Engineer: The target is a bacterial antibiotic biosynthesis monooxygenase: MVIVVFGTKMRADADLEDYARHSQRMRELVQQIPGFISIKGFVGEDGEEISIARFDSESAVKAWRSHPEHLLTQRRAREIFYASYWVQVCHTVRDYEWGLDTGRVNRFAASRDSG

The starting binder is a nanobody: QVQLVESGGGLVQAGDSLRLSCAASGRTSILYAMAWFRQAPGKEREFVAAINLDGGSTYYADSVRGRFTISKDNAKNTVNLRMNSLKSEDTAIYYCAASAVDFPRYLRNEKVYLYWGQGTQVTVSS

How does it sit?

Analyst: The structures and outcomes here all come from prediction, with no binding measured. Numbering is sequential along each chain, not by an antibody scheme.

CDR3 supplies most of the interface. Its A100, V101, L114 and Y115 lie along the target helix bearing A20, R21 and Q24, while its F103 and P104 reach target strand residues G41 to V43. In CDR1 and CDR2, binder R27 and D54 form salt bridges with target E28 and K40, respectively.

Engineer: Would L to W at position 114 strengthen the binder's grip?

Analyst: No, the predicted grip weakens. Leucine rests against target A20, R21 and Q24, and the tryptophan variant has no reliable placement. The large ring may not fit against the helix.

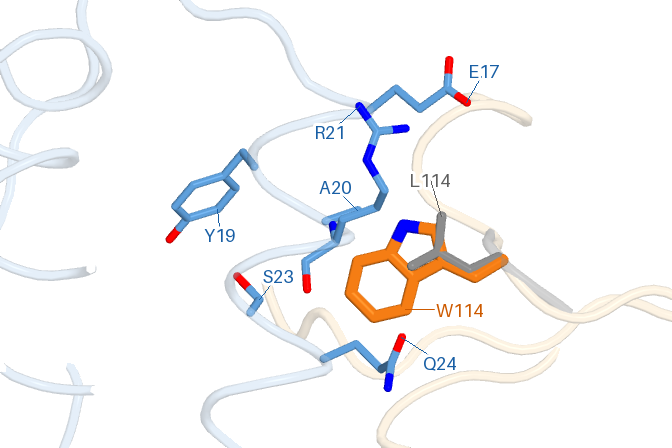
L to W at position 114, overlaid on the earlier pose near target A20, R21 and Q24, with the old side chain gray, the new orange and target residues blue. Here and below, any dashes link polar atoms that lie close in one sampled model; the text follows the consensus of the predictions, so the two can differ.

Engineer: Would L to I at position 114 compromise the hold?

Analyst: Yes, the predicted hold loosens, again without a trustworthy pose. Isoleucine matches leucine's size but branches nearer the backbone, so shape seems to matter here as well as bulk.

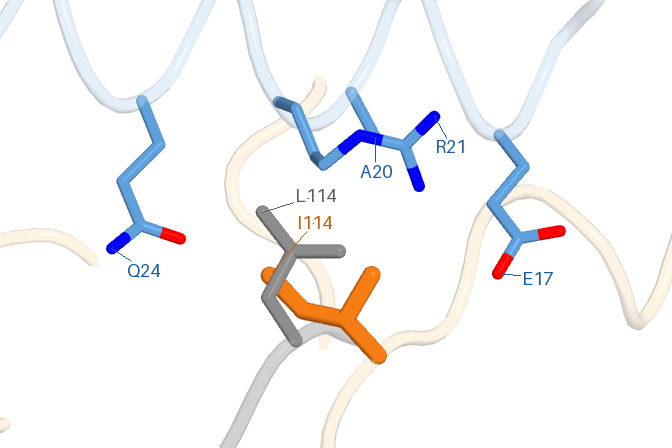
L to I at position 114, beside target A20, R21 and Q24.

Engineer: Suppose G to S at position 55 and Y to I at position 115 were present. Would this be a poorer binder?

Analyst: No, it is predicted to be a better one, and this variant becomes the reference, the design to build on. Position 55 has no stable target contact either way. Isoleucine only grazes target Q24, where tyrosine packed and hydrogen-bonded. Binder Y32 loses its contacts, but binder I30 now meets target Q24 and binder D102 pairs with target R27. The loops may be resettling, and neither mutation can be credited alone.

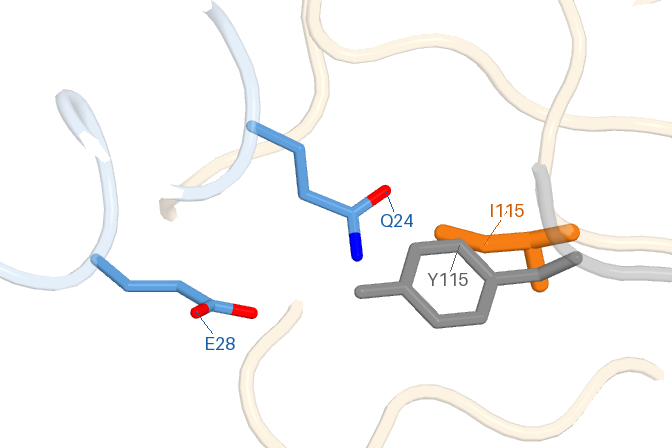
Y to I at position 115, near target Q24 and E28.

Engineer: Do R to L at position 27 and S to D at position 29 make the association less stable?

Analyst: No, predicted stability is about the same, so the reference stays. Binder position 27 trades a hydrogen bond to target E28's backbone for packing, and position 29 loses its hydrogen bonds to target Q31. Renewed contact between binder Y32 and target R27 may compensate.

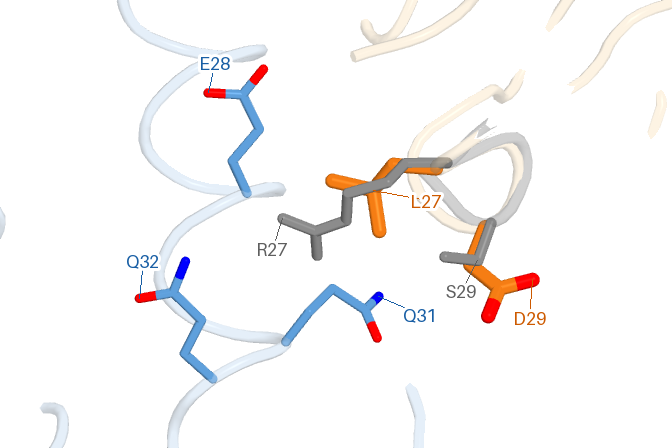
R to L at position 27 and S to D at position 29, near target E28, Q31 and Q32.

Engineer: Would F to G at position 103 strengthen the grip?

Analyst: No, modelled binding stays roughly where it was, and phenylalanine remains. The ring's contacts with target M10, Y19 and E49 go, but glycine's backbone hydrogen-bonds to that glutamate and binder Y106 reaches target M10, perhaps offsetting the loss.

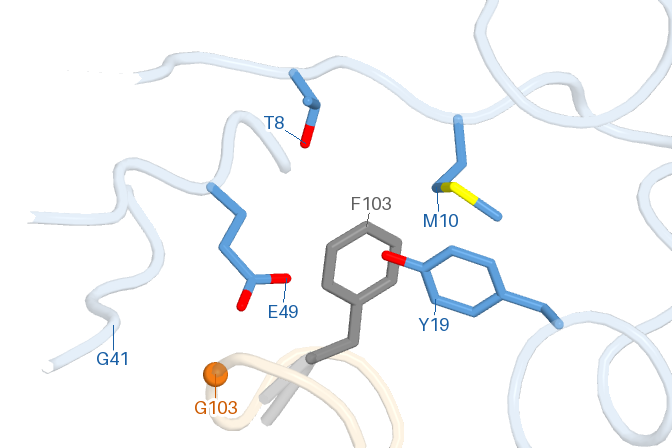
F to G at position 103, near target M10, Y19 and E49.

Engineer: Is R to A at position 105 likely to compromise the hold?

Analyst: Yes, a weaker hold is expected. Arginine forms a salt bridge with target E49 and a hydrogen bond to target G47's backbone. Alanine has neither the charge nor the reach, which probably explains the decline. Binder D102 also loses its bridge to target R27.

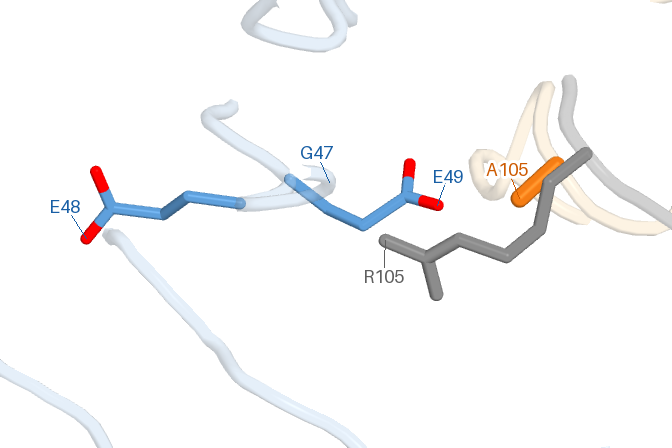
R to A at position 105, beside target G47, E48 and E49.

Engineer: Suppose P to R at position 104 were present. Would the binder be poorer?

Analyst: Yes, poorer in the prediction. Both residues touch target V43, but with arginine, binder D102 parts from target R27 and binder L114 from target Q24. The long, charged side chain may displace the loop.

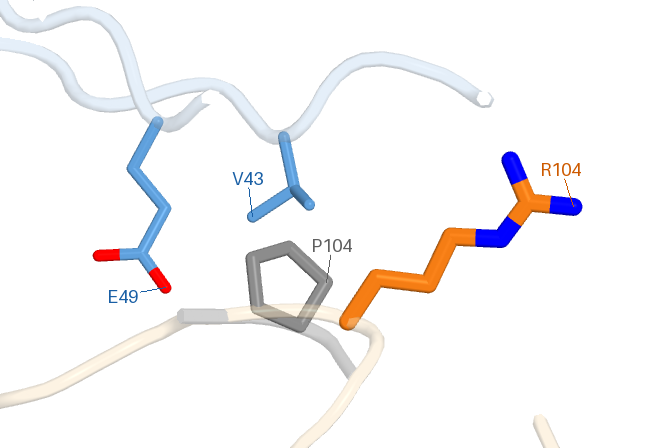
P to R at position 104, near target V43 and E49.

Engineer: Do S to N at position 29 and A to D at position 100 destabilize the association?

Analyst: Yes, computed stability falls sharply, leaving no dependable pose. In the reference, binder S29 hydrogen-bonds to target Q31, while binder A100 sits against target Q24 and bonds through its backbone to target R27. A carboxylate may be hard to accommodate so close to the helix, though either mutation could be responsible.

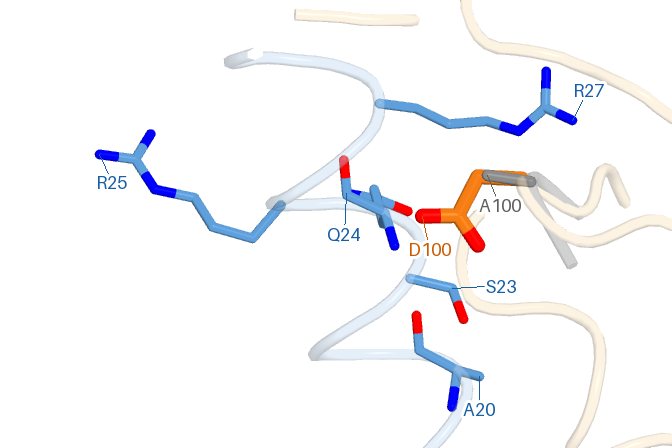
A to D at position 100, overlaid on the earlier pose near target S23, Q24 and R27.

Engineer: Would V to F at position 101 with Y to M at position 106 strengthen the grip?

Analyst: No, the predicted grip is far weaker, and the binder's placement becomes uncertain. Valine lies against target Y19 and A20, and tyrosine against target L16. Crowding at the first site, losing the ring at the second, or both could be to blame.

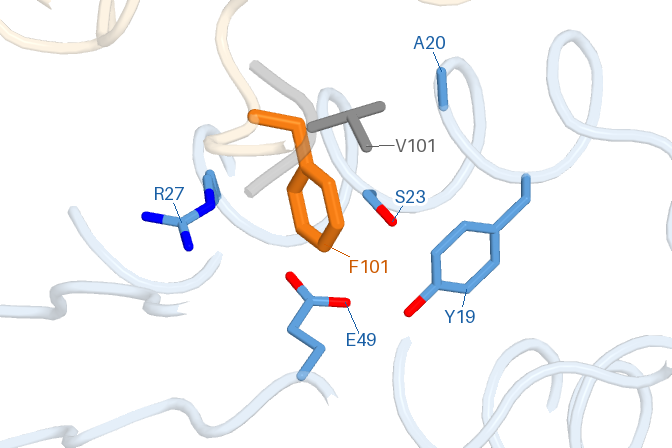
V to F at position 101, near target Y19, A20 and S23.

Engineer: Would P to A at position 104 compromise the hold?

Analyst: Unlikely; the predicted hold tightens greatly, making this the new reference. Alanine gives up proline's contact with target V43, while binder F103 gains target F42 and V43, and binder R27 packs against target E28. A small residue free of proline's constraint may let the neighboring ring settle onto the strand, as arginine apparently does not. Binder D102's salt bridge disappears here too, so it looks dispensable.

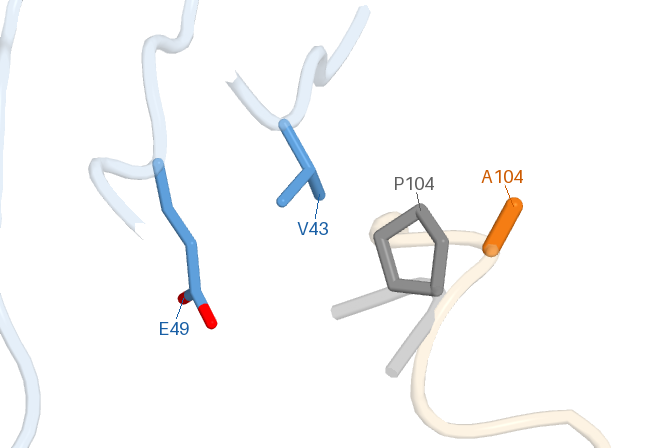
P to A at position 104, near target V43 and E49.

Engineer: Suppose V to I at position 112 were present. Would binding be poorer?

Analyst: Yes, far poorer by prediction. Either residue only brushes target L16 and A20. However, binder F103 loses target G41 and F42, and binder R27 loses its packing with target E28, suggesting that the added bulk acts indirectly by shifting the loops.

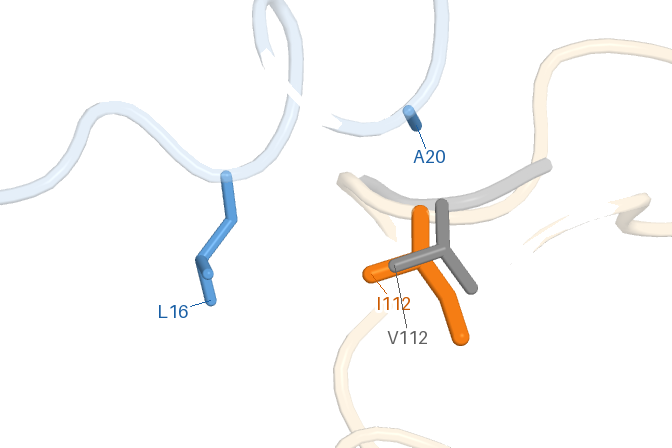
V to I at position 112, near target L16 and A20.

Engineer: Does L to T at position 31 make the association less stable?

Analyst: Yes, much less stable as modelled. Neither residue keeps steady contact with the target, and the variant even gains interactions elsewhere, including the bridge from binder D102 to target R27. The contacts do not explain this result.

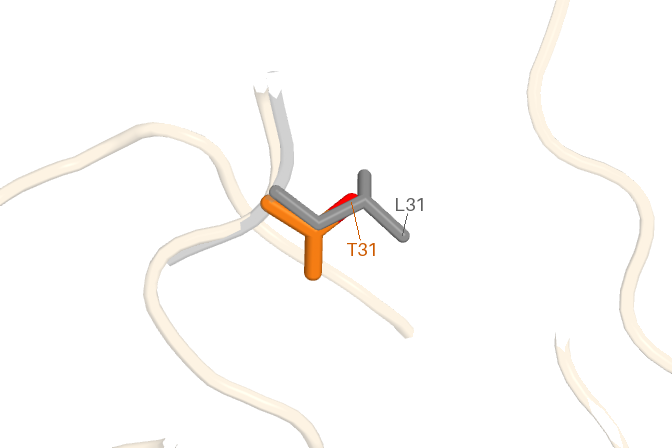
L to T at position 31, with no target residue close enough to draw.

Engineer: Would F to L at position 103 strengthen the grip?

Analyst: No, it is predicted to weaken greatly. Leucine leaves target G41, F42 and V43 for M10 and Y19, and binder R105 loses packing with target V43 and E49. Glycine is tolerated here alongside binder P104, so the ring may become important only once A104 lets it lie along the strand.

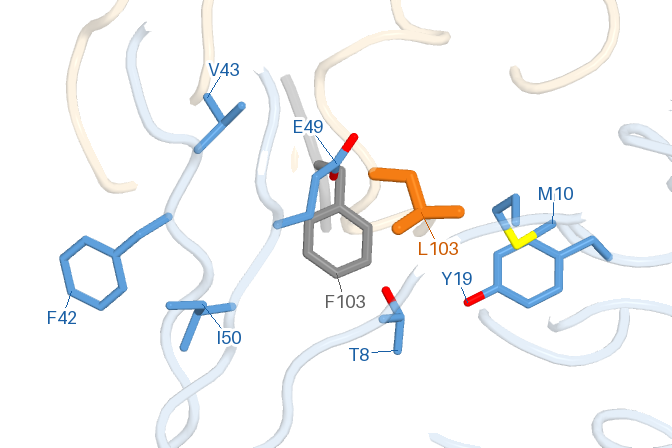
F to L at position 103, among target M10, Y19, F42, V43 and E49.

Engineer: Is D to L at position 102 likely to compromise the hold?

Analyst: No, the hold is expected to tighten, and this variant becomes the reference. Aspartate only skims target R27, I39 and G41, whereas leucine packs against the first two. Binder S29 gains a backbone hydrogen bond to target R27, and binder F103 reaches target I50. Isoleucine and the hydrocarbon stem of arginine plausibly make a patch that suits a nonpolar partner, despite the nearby charge.

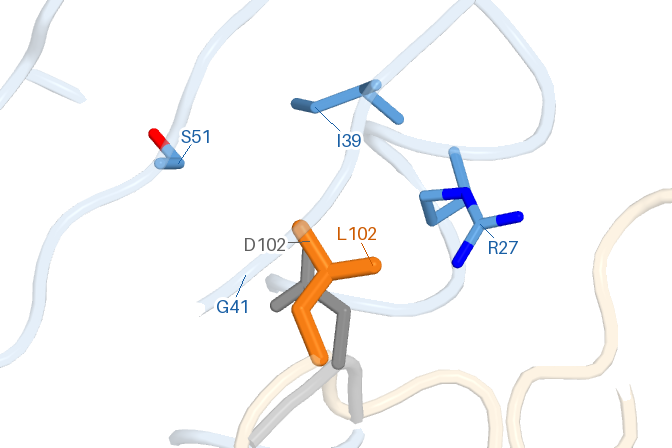
D to L at position 102, beside target R27, I39 and G41.

Engineer: Suppose L to F at position 102 and R to Y at position 105 were present. Would the binder be poorer?

Analyst: Yes, the prediction is a far poorer one. Phenylalanine keeps target R27 but leaves I39 for G41, E49 and S51. Tyrosine touches target G47 but lacks arginine's salt bridge to target E49, and binder F103 slips off target G41 and F42. Lost charge pairing and a displaced ring could both contribute, but the mutations' effects cannot be separated.

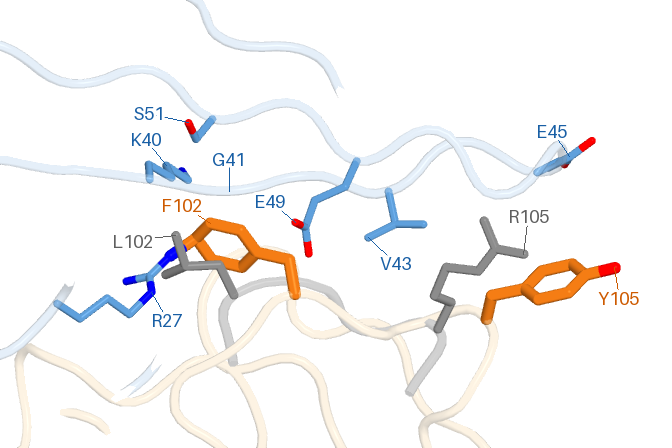
L to F at position 102 and R to Y at position 105, near target R27, G41, V43 and E49.

Engineer: Which design comes out best overall?

Analyst: The one combining G to S at position 55, D to L at position 102, P to A at position 104 and Y to I at position 115. It has a confidently modelled interface and is predicted to bind far better than the start: QVQLVESGGGLVQAGDSLRLSCAASGRTSILYAMAWFRQAPGKEREFVAAINLDSGSTYYADSVRGRFTISKDNAKNTVNLRMNSLKSEDTAIYYCAASAVLFARYLRNEKVYLIWGQGTQVTVSS

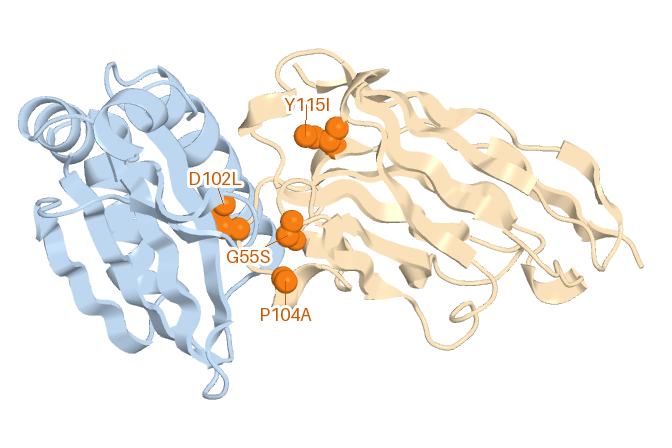
The final complex, with the target pale blue, the binder pale orange and side chains that differ from the start as orange spheres.

Engineer: What does this target want from a binder?

Analyst: The predictions favor a CDR3 that spans the target's helix and strands. Toward the strands, they favor nonpolar leucine at 102 against target R27 and I39, an aromatic ring at 103 along target G41 to V43, small alanine at 104, and positively charged arginine at 105 facing target E49. Along the helix, they favor keeping the binder's compact A100 and V101, aromatic Y106 and aliphatic L114, though only the last is varied alone. Binder R27, S29 and I30 add hydrogen bonds and packing from CDR1.

They disfavor tryptophan or isoleucine at 114, arginine at 104, leucine at 103 and removing the charge at 105. They also favor keeping binder L31 and V112, where modest mutations carry large predicted costs despite little direct contact with the target.